The target is the CRISPR-associated endonuclease Cas1 from Bacillota, or possibly one domain of it.

Target sequence: MRKLLNTLYVTMPDAYLARDGENILIKTENEIRFRIPVHNLEGIVCFGFAGASPGLMHLCCERGVALSIRDRFTIICN

Starting antibody Fv, with heavy chain (HC) and light chain (LC) each numbered sequentially: VH: QVQLVQSGAEVKKPGASVKVSCKASGYTFTGNFLHWVRQAPGQRLEWMGWIHLGDDLKKYSQKFQGRVTITRDTSASTAYMELSSLRSEDTAVYYCAGFYVDRPSRTLKQYWGQGTLVTVSS VL: DIQMTQSPSTLSASVGDRVTITCRASQSVDYDLAWYQQKPGKAPKLLIYDATYLASGVPSRFSGSGSGTEFTLTISSLQPDDFATYYCQQHYGGRPTFGQGTKVEIK

This is the structural model for those sequences.
């Protein structure tokens, strides 16, 4: 069994990821769909992906959040 | 030490295609995104699209959809942008650009190629 | 598309001057705005991201402010290296667009 509480699964097509303070914003069609707190998050897995903002990439780096697009790991931060 | 080095200037006739290369060094190629942006003389920058270098996922600007193709060759650490059905208004400097996270410093860095002039004239 | 409009288009200034450049978006872009510097024959250089954050290696005389639809780049004391063209760029929703540019010239 794997722990799903620490991984955010983004299944929406063309999701754009952005930052608002300590939250991850998930946007589609230029609309904010979700605002997800970053604390305790270990990873984000996107099945549809339209990009990530510089601020989102920086937040993931600060908090040790891994970003994966489908089954391929994206190196944002050490 | 991250570098993006682009192919040389090109002169094309209307209706032709152009393929610009962007060779990356000094970072892990397959873990990064690469954007293509152009600038016509005296005009603003225009985003054309991006590619994820690891899995070939890409997105194109609506303006260029159907004419632009962005690809990569991971064994050569090189990305390509091909623009077809060229017109005189496609005369521009074409740039590749990317972001890289330096793992030791945890800083976000942006890198640009030197630009490639494409001239479209009769 | 989200349209970005800069003012002024051209600005004449002397070394030591305080310079202010404004960028307006056609709709709210929250804080998803960057500022770039570009010199002739060179690629753009990132100055500010997320409206207010200084990019690595950028002098502290550069600052950004604003949110939503209205943003400002300020150079507190203009230096000889700062004569260039400046662009704002939004990336709200993953389809970036740029302003038309502001050329800062020596007076």
């Amino acid at each position: 069994m794997r722990k799903l509480l620490n991984t955010l699964y983004v299944t929406m097509p063309d999701a754009y990821l952005a930052r608002d303070g300590e939250n991850i914003l998930i946007k589609t069609e230029n609309e904010i769909r979700f605002r997800i707190p970053v604390h305790n998050l270990e990873g984000i897995v996107c099945f549809g992906f339209a990009g990530a903002s510089p601020g989102l990439m920086h937040l993931c780096c600060e908090r040790g959040v891994a970003l994966s697009i489908r089954d391929r790991f994206t190196i944002i931060c050490n | 030490q991250v570098q993006l080095v682009q192919s040389g200037a090109e002169v094309k006739k209307p209706g032709a295609s152009v393929k610009v290369s962007c060779k990356a060094s000094g970072y892990t190629f397959t873990g990064n995104f690469l954007h293509w942006v152009r600038q016509a003389p005296g005009q603003r920058l225009e985003w054309m699209g991006w590619i994820h270098l690891g899995d070939d996922l890409k997105k194109y600007s609506q303006k260029f959809q159907g004419r632009v193709t962005i690809t990569r060759d991971t064994s050569a650490s090189t990305a390509y942008m091909e623009l077809s059905s060229l017109r005189s208004e496609d005369t521009a400097v074409y740039y590749c650009a990317g972001f890289y996270v330096d793992r030791p410093s945890r800083t976000l860095k942006q890198y640009w190629g030197q630009g490639t002039l494409v001239t479209v004239s009769s | 598309d989200i349209q970005m409009t800069q003012s002024p288009s051209t600005l004449s200034a002397s070394v030591g001057d305080r310079v202010t450049i404004t960028c307006r978006a056609s709709q709210s872009v929250d804080y998803d705005l960057a500022w770039y510097q570009q010199k002739p024959g060179k690629a753009p250089k990132l100055l500010i991201y997320d409206a207010t954050y200084l990019a690595s290696g950028v002098p502290s005389r550069f600052s950004g402010s604003g949110s939503g639809t209205e943003f400002t780049l300020t150079i507190s004391s203009l230096q000889p290296d700062d004569f260039a063209t400046y662009y704002c760029q939004q990336h709200y929703g993953g389809r970036p667009t740029f302003g038309q540019g502001t050329k800062v010239e020596i007076k």

All structures here are computer models, and every effect on binding is predicted from them rather than measured.

The first design is HC L53P, in CDR-H2, where the leucine has no steady contact with the target. The result is a predicted loss. The variant cannot be placed confidently on the target, so contacts offer no explanation, though proline may constrain the loop.

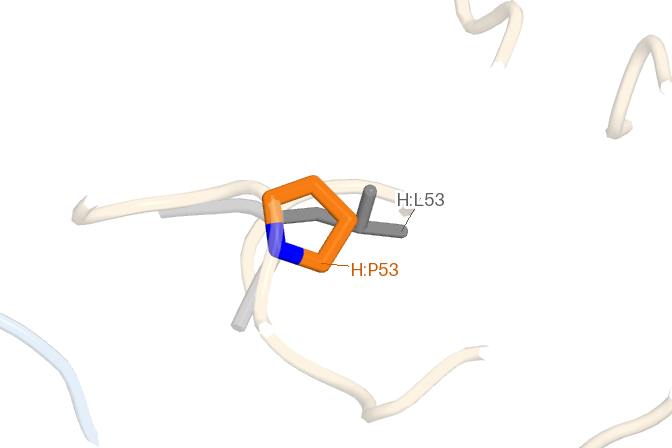
HC L53P, with no target residue near enough to draw; close-ups show the old side chain in gray, the new one in orange and target residues in blue. These views use one predicted model apiece and draw its polar contacts as dashes; some don't hold up in repeat predictions, and the text doesn't count them.

Next comes HC G31N + LC G94L. HC G31, in CDR-H1, forms a backbone-to-backbone hydrogen bond with target I75, while LC G94, in CDR-L3, grazes target Y16 and A50. This pair also brings a predicted loss. Again the binding pose is uncertain, and either mutation could be responsible.

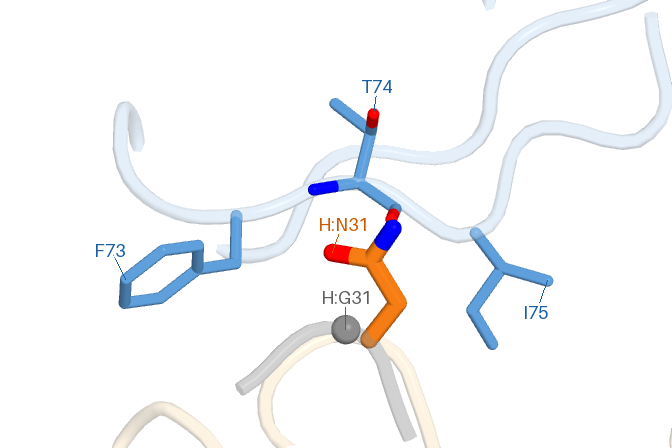
HC G31N beside target F73, T74 and I75.

In HC R103H + LC G93W, the original CDR-H3 arginine rests against target N78, and the CDR-L3 glycine brushes target Y16 and N30. Predicted binding is essentially unchanged. The histidine touches target C77 and N78, and the tryptophan reaches target K27, N30 and E31. However, LC D30 loses its salt bridge to target K27, which may offset the added packing.

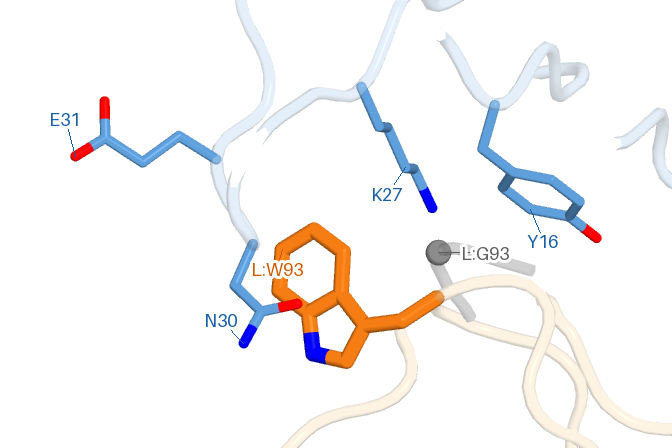
LC G93W with target Y16, K27, N30 and E31.

HC F33L + HC R106Q replaces a CDR-H1 ring lying against target F49, I69 and T74, and a CDR-H3 arginine that skims target H58 and E62. The prediction stays level. The smaller leucine retains only target F49, while the glutamine makes a backbone hydrogen bond to target H58. The changes may cancel, or neither may matter much.

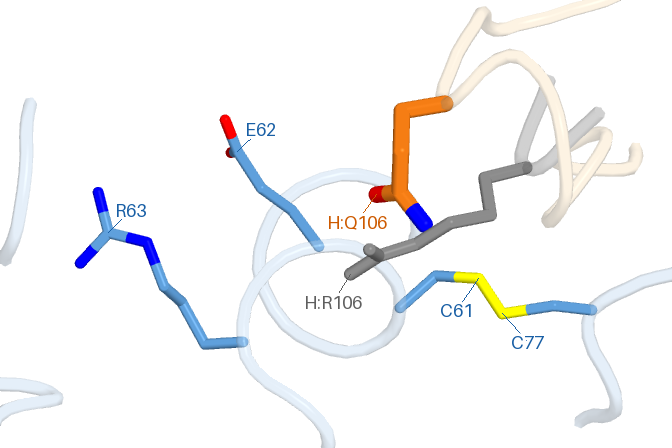
HC R106Q near target C61, E62, R63 and C77.

HC G31L + LC G93L revisits two glycines, the first hydrogen-bonded to the backbone of target I75 and the second just short of packing on target Y16 and N30. A large predicted gain makes this the running best. HC L31 gives up that bond but packs against target F73 and T74, and LC L93 lies across target Y16, K27, T28 and E29. Elsewhere, HC K59 and HC R106 gain hydrogen bonds to the target's backbone. The leucines probably fill space that glycine leaves empty, although their separate contributions are unknown.

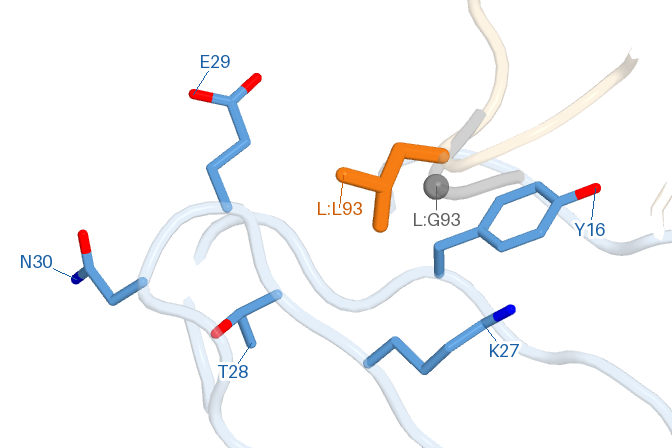
LC G93L with target Y16, K27, T28, E29 and N30.

With both leucines carried forward, the next design is HC L53P + HC D55S, both in CDR-H2. HC L53 still lacks a steady partner, and HC D55 now leans on target I69. There is no clear predicted change. The proline stays clear of the target, the serine meets target F73, and neighboring contacts rearrange. The serine may compensate for the proline, or proline may cost less in this background.

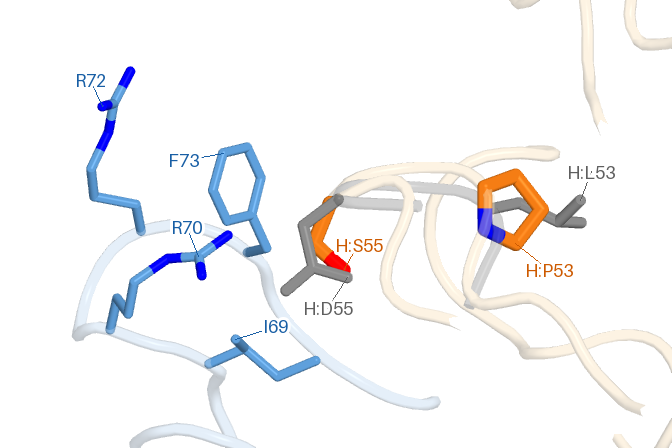
HC D55S and HC L53P near target I69, R70, R72 and F73.

HC L53P + HC R103P changes that same leucine along with an arginine now only glancing off target I76 and N78. The predicted loss is large. Neither proline holds a contact, and across the interface LC D30 and LC Y92 both release target R33. Stiffening the heavy-chain loops may shift how the whole antibody sits, but the local contacts do not explain the drop.

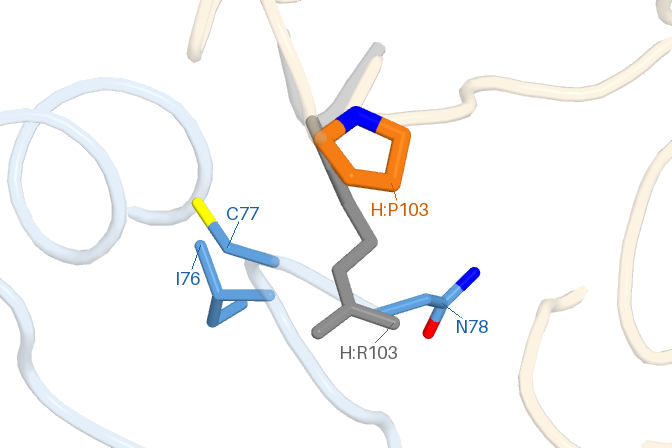
HC R103P beside target I76, C77 and N78.

In HC L31F + HC D55S, the outgoing leucine touches target F73 and T74, and the aspartate touches target I69. The pair yields a predicted gain and becomes the running best. HC F31 packs on target T74 and C77, HC S55 meets target F73, and HC F33 and HC H52 both pick up target I75. An aromatic ring and an uncharged serine plausibly suit this largely nonpolar stretch, though neither is tested alone.

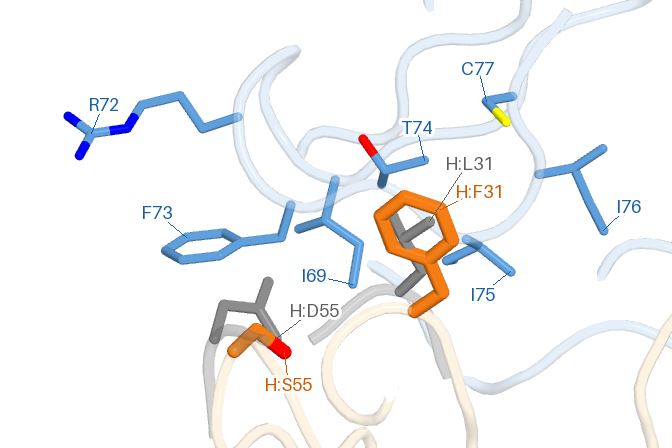
HC L31F and HC D55S with target I69 and the stretch from R72 to C77.

On that background, HC T30D changes a CDR-H1 threonine that hardly reaches target T74. It is predicted to be neutral. The aspartate only grazes target F73, and nearby residues trade partners, suggesting a peripheral position where charge adds little.

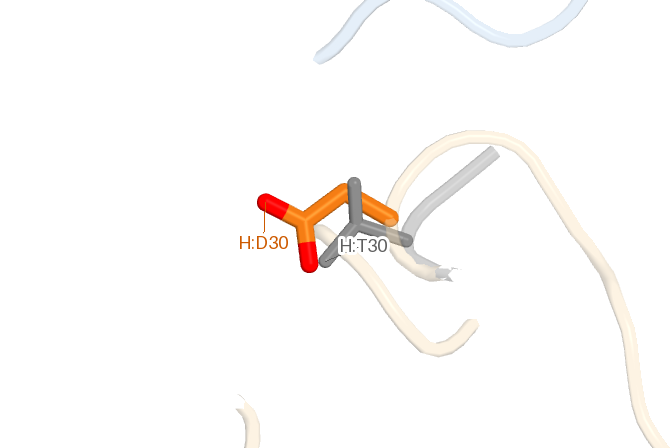
HC T30D, with no target residue within drawing range.

HC F99A shortens a CDR-H3 side chain seated on target P54 and M57. A predicted loss follows. Alanine keeps no steady contact, and although HC L108 picks up target M57, that apparently cannot replace the ring's hydrophobic cover over this helix.

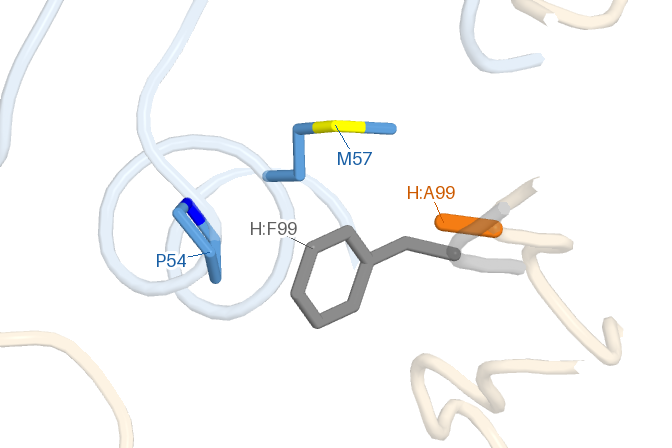
HC F99A facing target P54 and M57.

LC D32E lengthens a CDR-L1 acid that forms a salt bridge with target K27. The design comes out about even in predicted binding. Glutamate preserves the bridge and both packs on and hydrogen-bonds to target Y16. Meanwhile, LC H91 loses a hydrogen bond to that tyrosine, and LC D30 and LC Y92 let go of target R33. The extra reach seems merely to redistribute polar contacts.

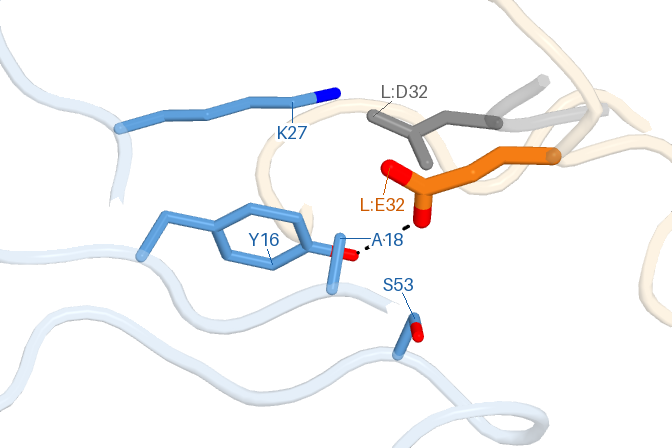
LC D32E among target Y16, A18, K27 and S53.

HC F33L + LC G94L alters a ring now packed on target F49 and I75, and the glycine beside target Y16 and A50. This produces a large predicted loss. HC L33 keeps only target F49, and LC L94 presses on target G51. The LC D30 salt bridge to target R33 and an LC H91 hydrogen bond to target Y16 disappear. Both designs containing LC G94L lose ground, whereas HC F33L was tolerated in another pairing, so crowding at LC 94 is a reasonable but unproven cause.

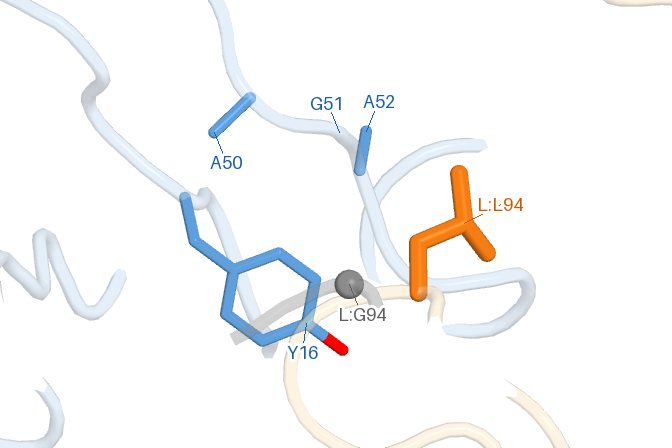
LC G94L against target Y16, A50, G51 and A52.

HC L108E + LC L93R puts charges in place of two leucines. The first, in CDR-H3, packs on target P54 and H58, and the second spans target Y16 and K27 through E29. The prediction is a steep loss, and no reliable pose emerges. Burying charge at hydrophobic contacts is likely costly, and arginine may also be repelled by target K27, but the two effects cannot be separated.

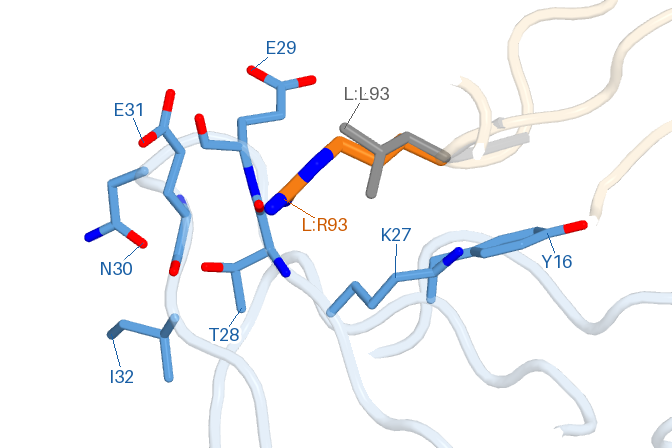
LC L93R, overlaid on the running best's pose, with target Y16 and K27 through I32.

HC R106I replaces an arginine that touches target C61 and makes a backbone hydrogen bond to target H58. Predicted binding barely moves. Isoleucine keeps both interactions and adds packing on target E62, so the positive charge appears dispensable here.

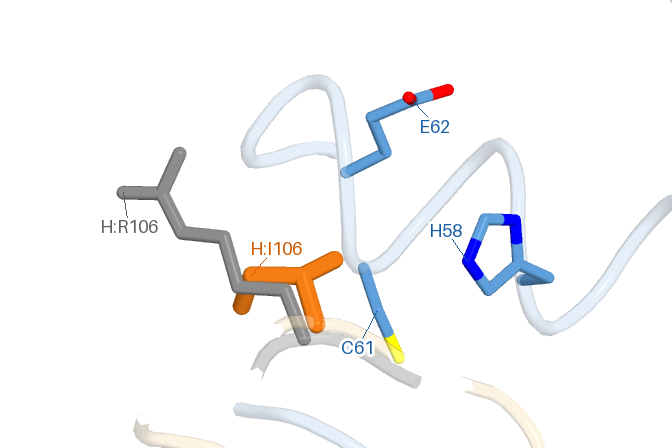
HC R106I alongside target H58, C61 and E62.

HC V101W enlarges a CDR-H3 residue that packs on target C61. With a predicted gain, it becomes the running best. Tryptophan spreads over target H58, C61 and E62, and HC F31 gains packing on target I76 and N78, plus a backbone hydrogen bond with the former. The broad ring likely covers helix surface that valine cannot reach.

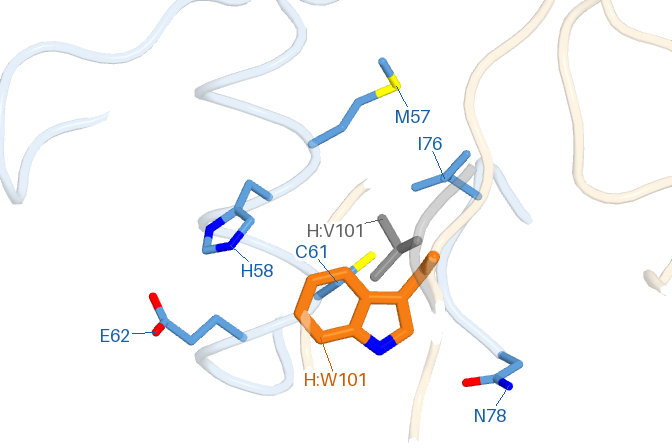
HC V101W with target M57, H58, C61, E62, I76 and N78.

The best design overall is therefore HC G31F + HC D55S + HC V101W + LC G93L, a large predicted gain over the start with a confidently modelled interface.

Final sequence: VH: QVQLVQSGAEVKKPGASVKVSCKASGYTFTFNFLHWVRQAPGQRLEWMGWIHLGSDLKKYSQKFQGRVTITRDTSASTAYMELSSLRSEDTAVYYCAGFYWDRPSRTLKQYWGQGTLVTVSS VL: DIQMTQSPSTLSASVGDRVTITCRASQSVDYDLAWYQQKPGKAPKLLIYDATYLASGVPSRFSGSGSGTEFTLTISSLQPDDFATYYCQQHYLGRPTFGQGTKVEIK

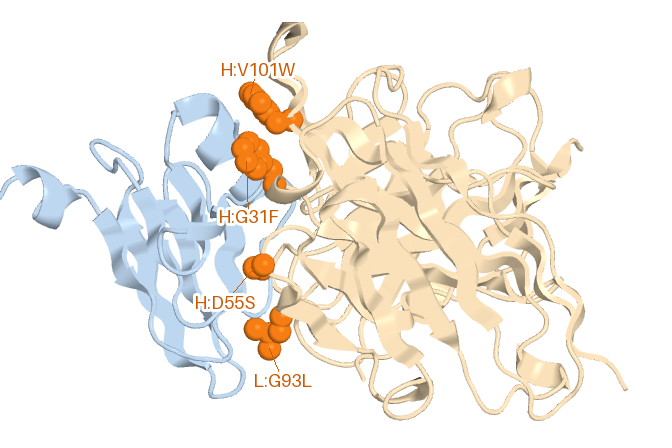
The final complex, with the target in pale blue, the antibody in pale orange and side chains that differ from the start as orange spheres.

For this target, the predictions favor broad hydrophobic coverage. The clearest evidence is on the target helix from P54 to E62, which takes aromatic rings at HC 99 and HC 101, with leucine at HC 108 alongside. Paired mutations support phenylalanine at HC 31 against target T74 to N78, serine at HC 55 beside target F73, and leucine at LC 93 across target Y16 and K27 to E29. The best model also retains HC F33 and HC W50 on target F49, acids at LC 30 and LC 32 facing target K27 and R33, and hydrogen bonds from LC H91 to target Y16.

The substitutions tried at HC 30, HC 106 and LC 32 offer little. The predictions argue against shrinking HC F99 and, less certainly, against prolines at HC 53 and HC 103, bulk at LC 94, and charges at HC 108 and LC 93.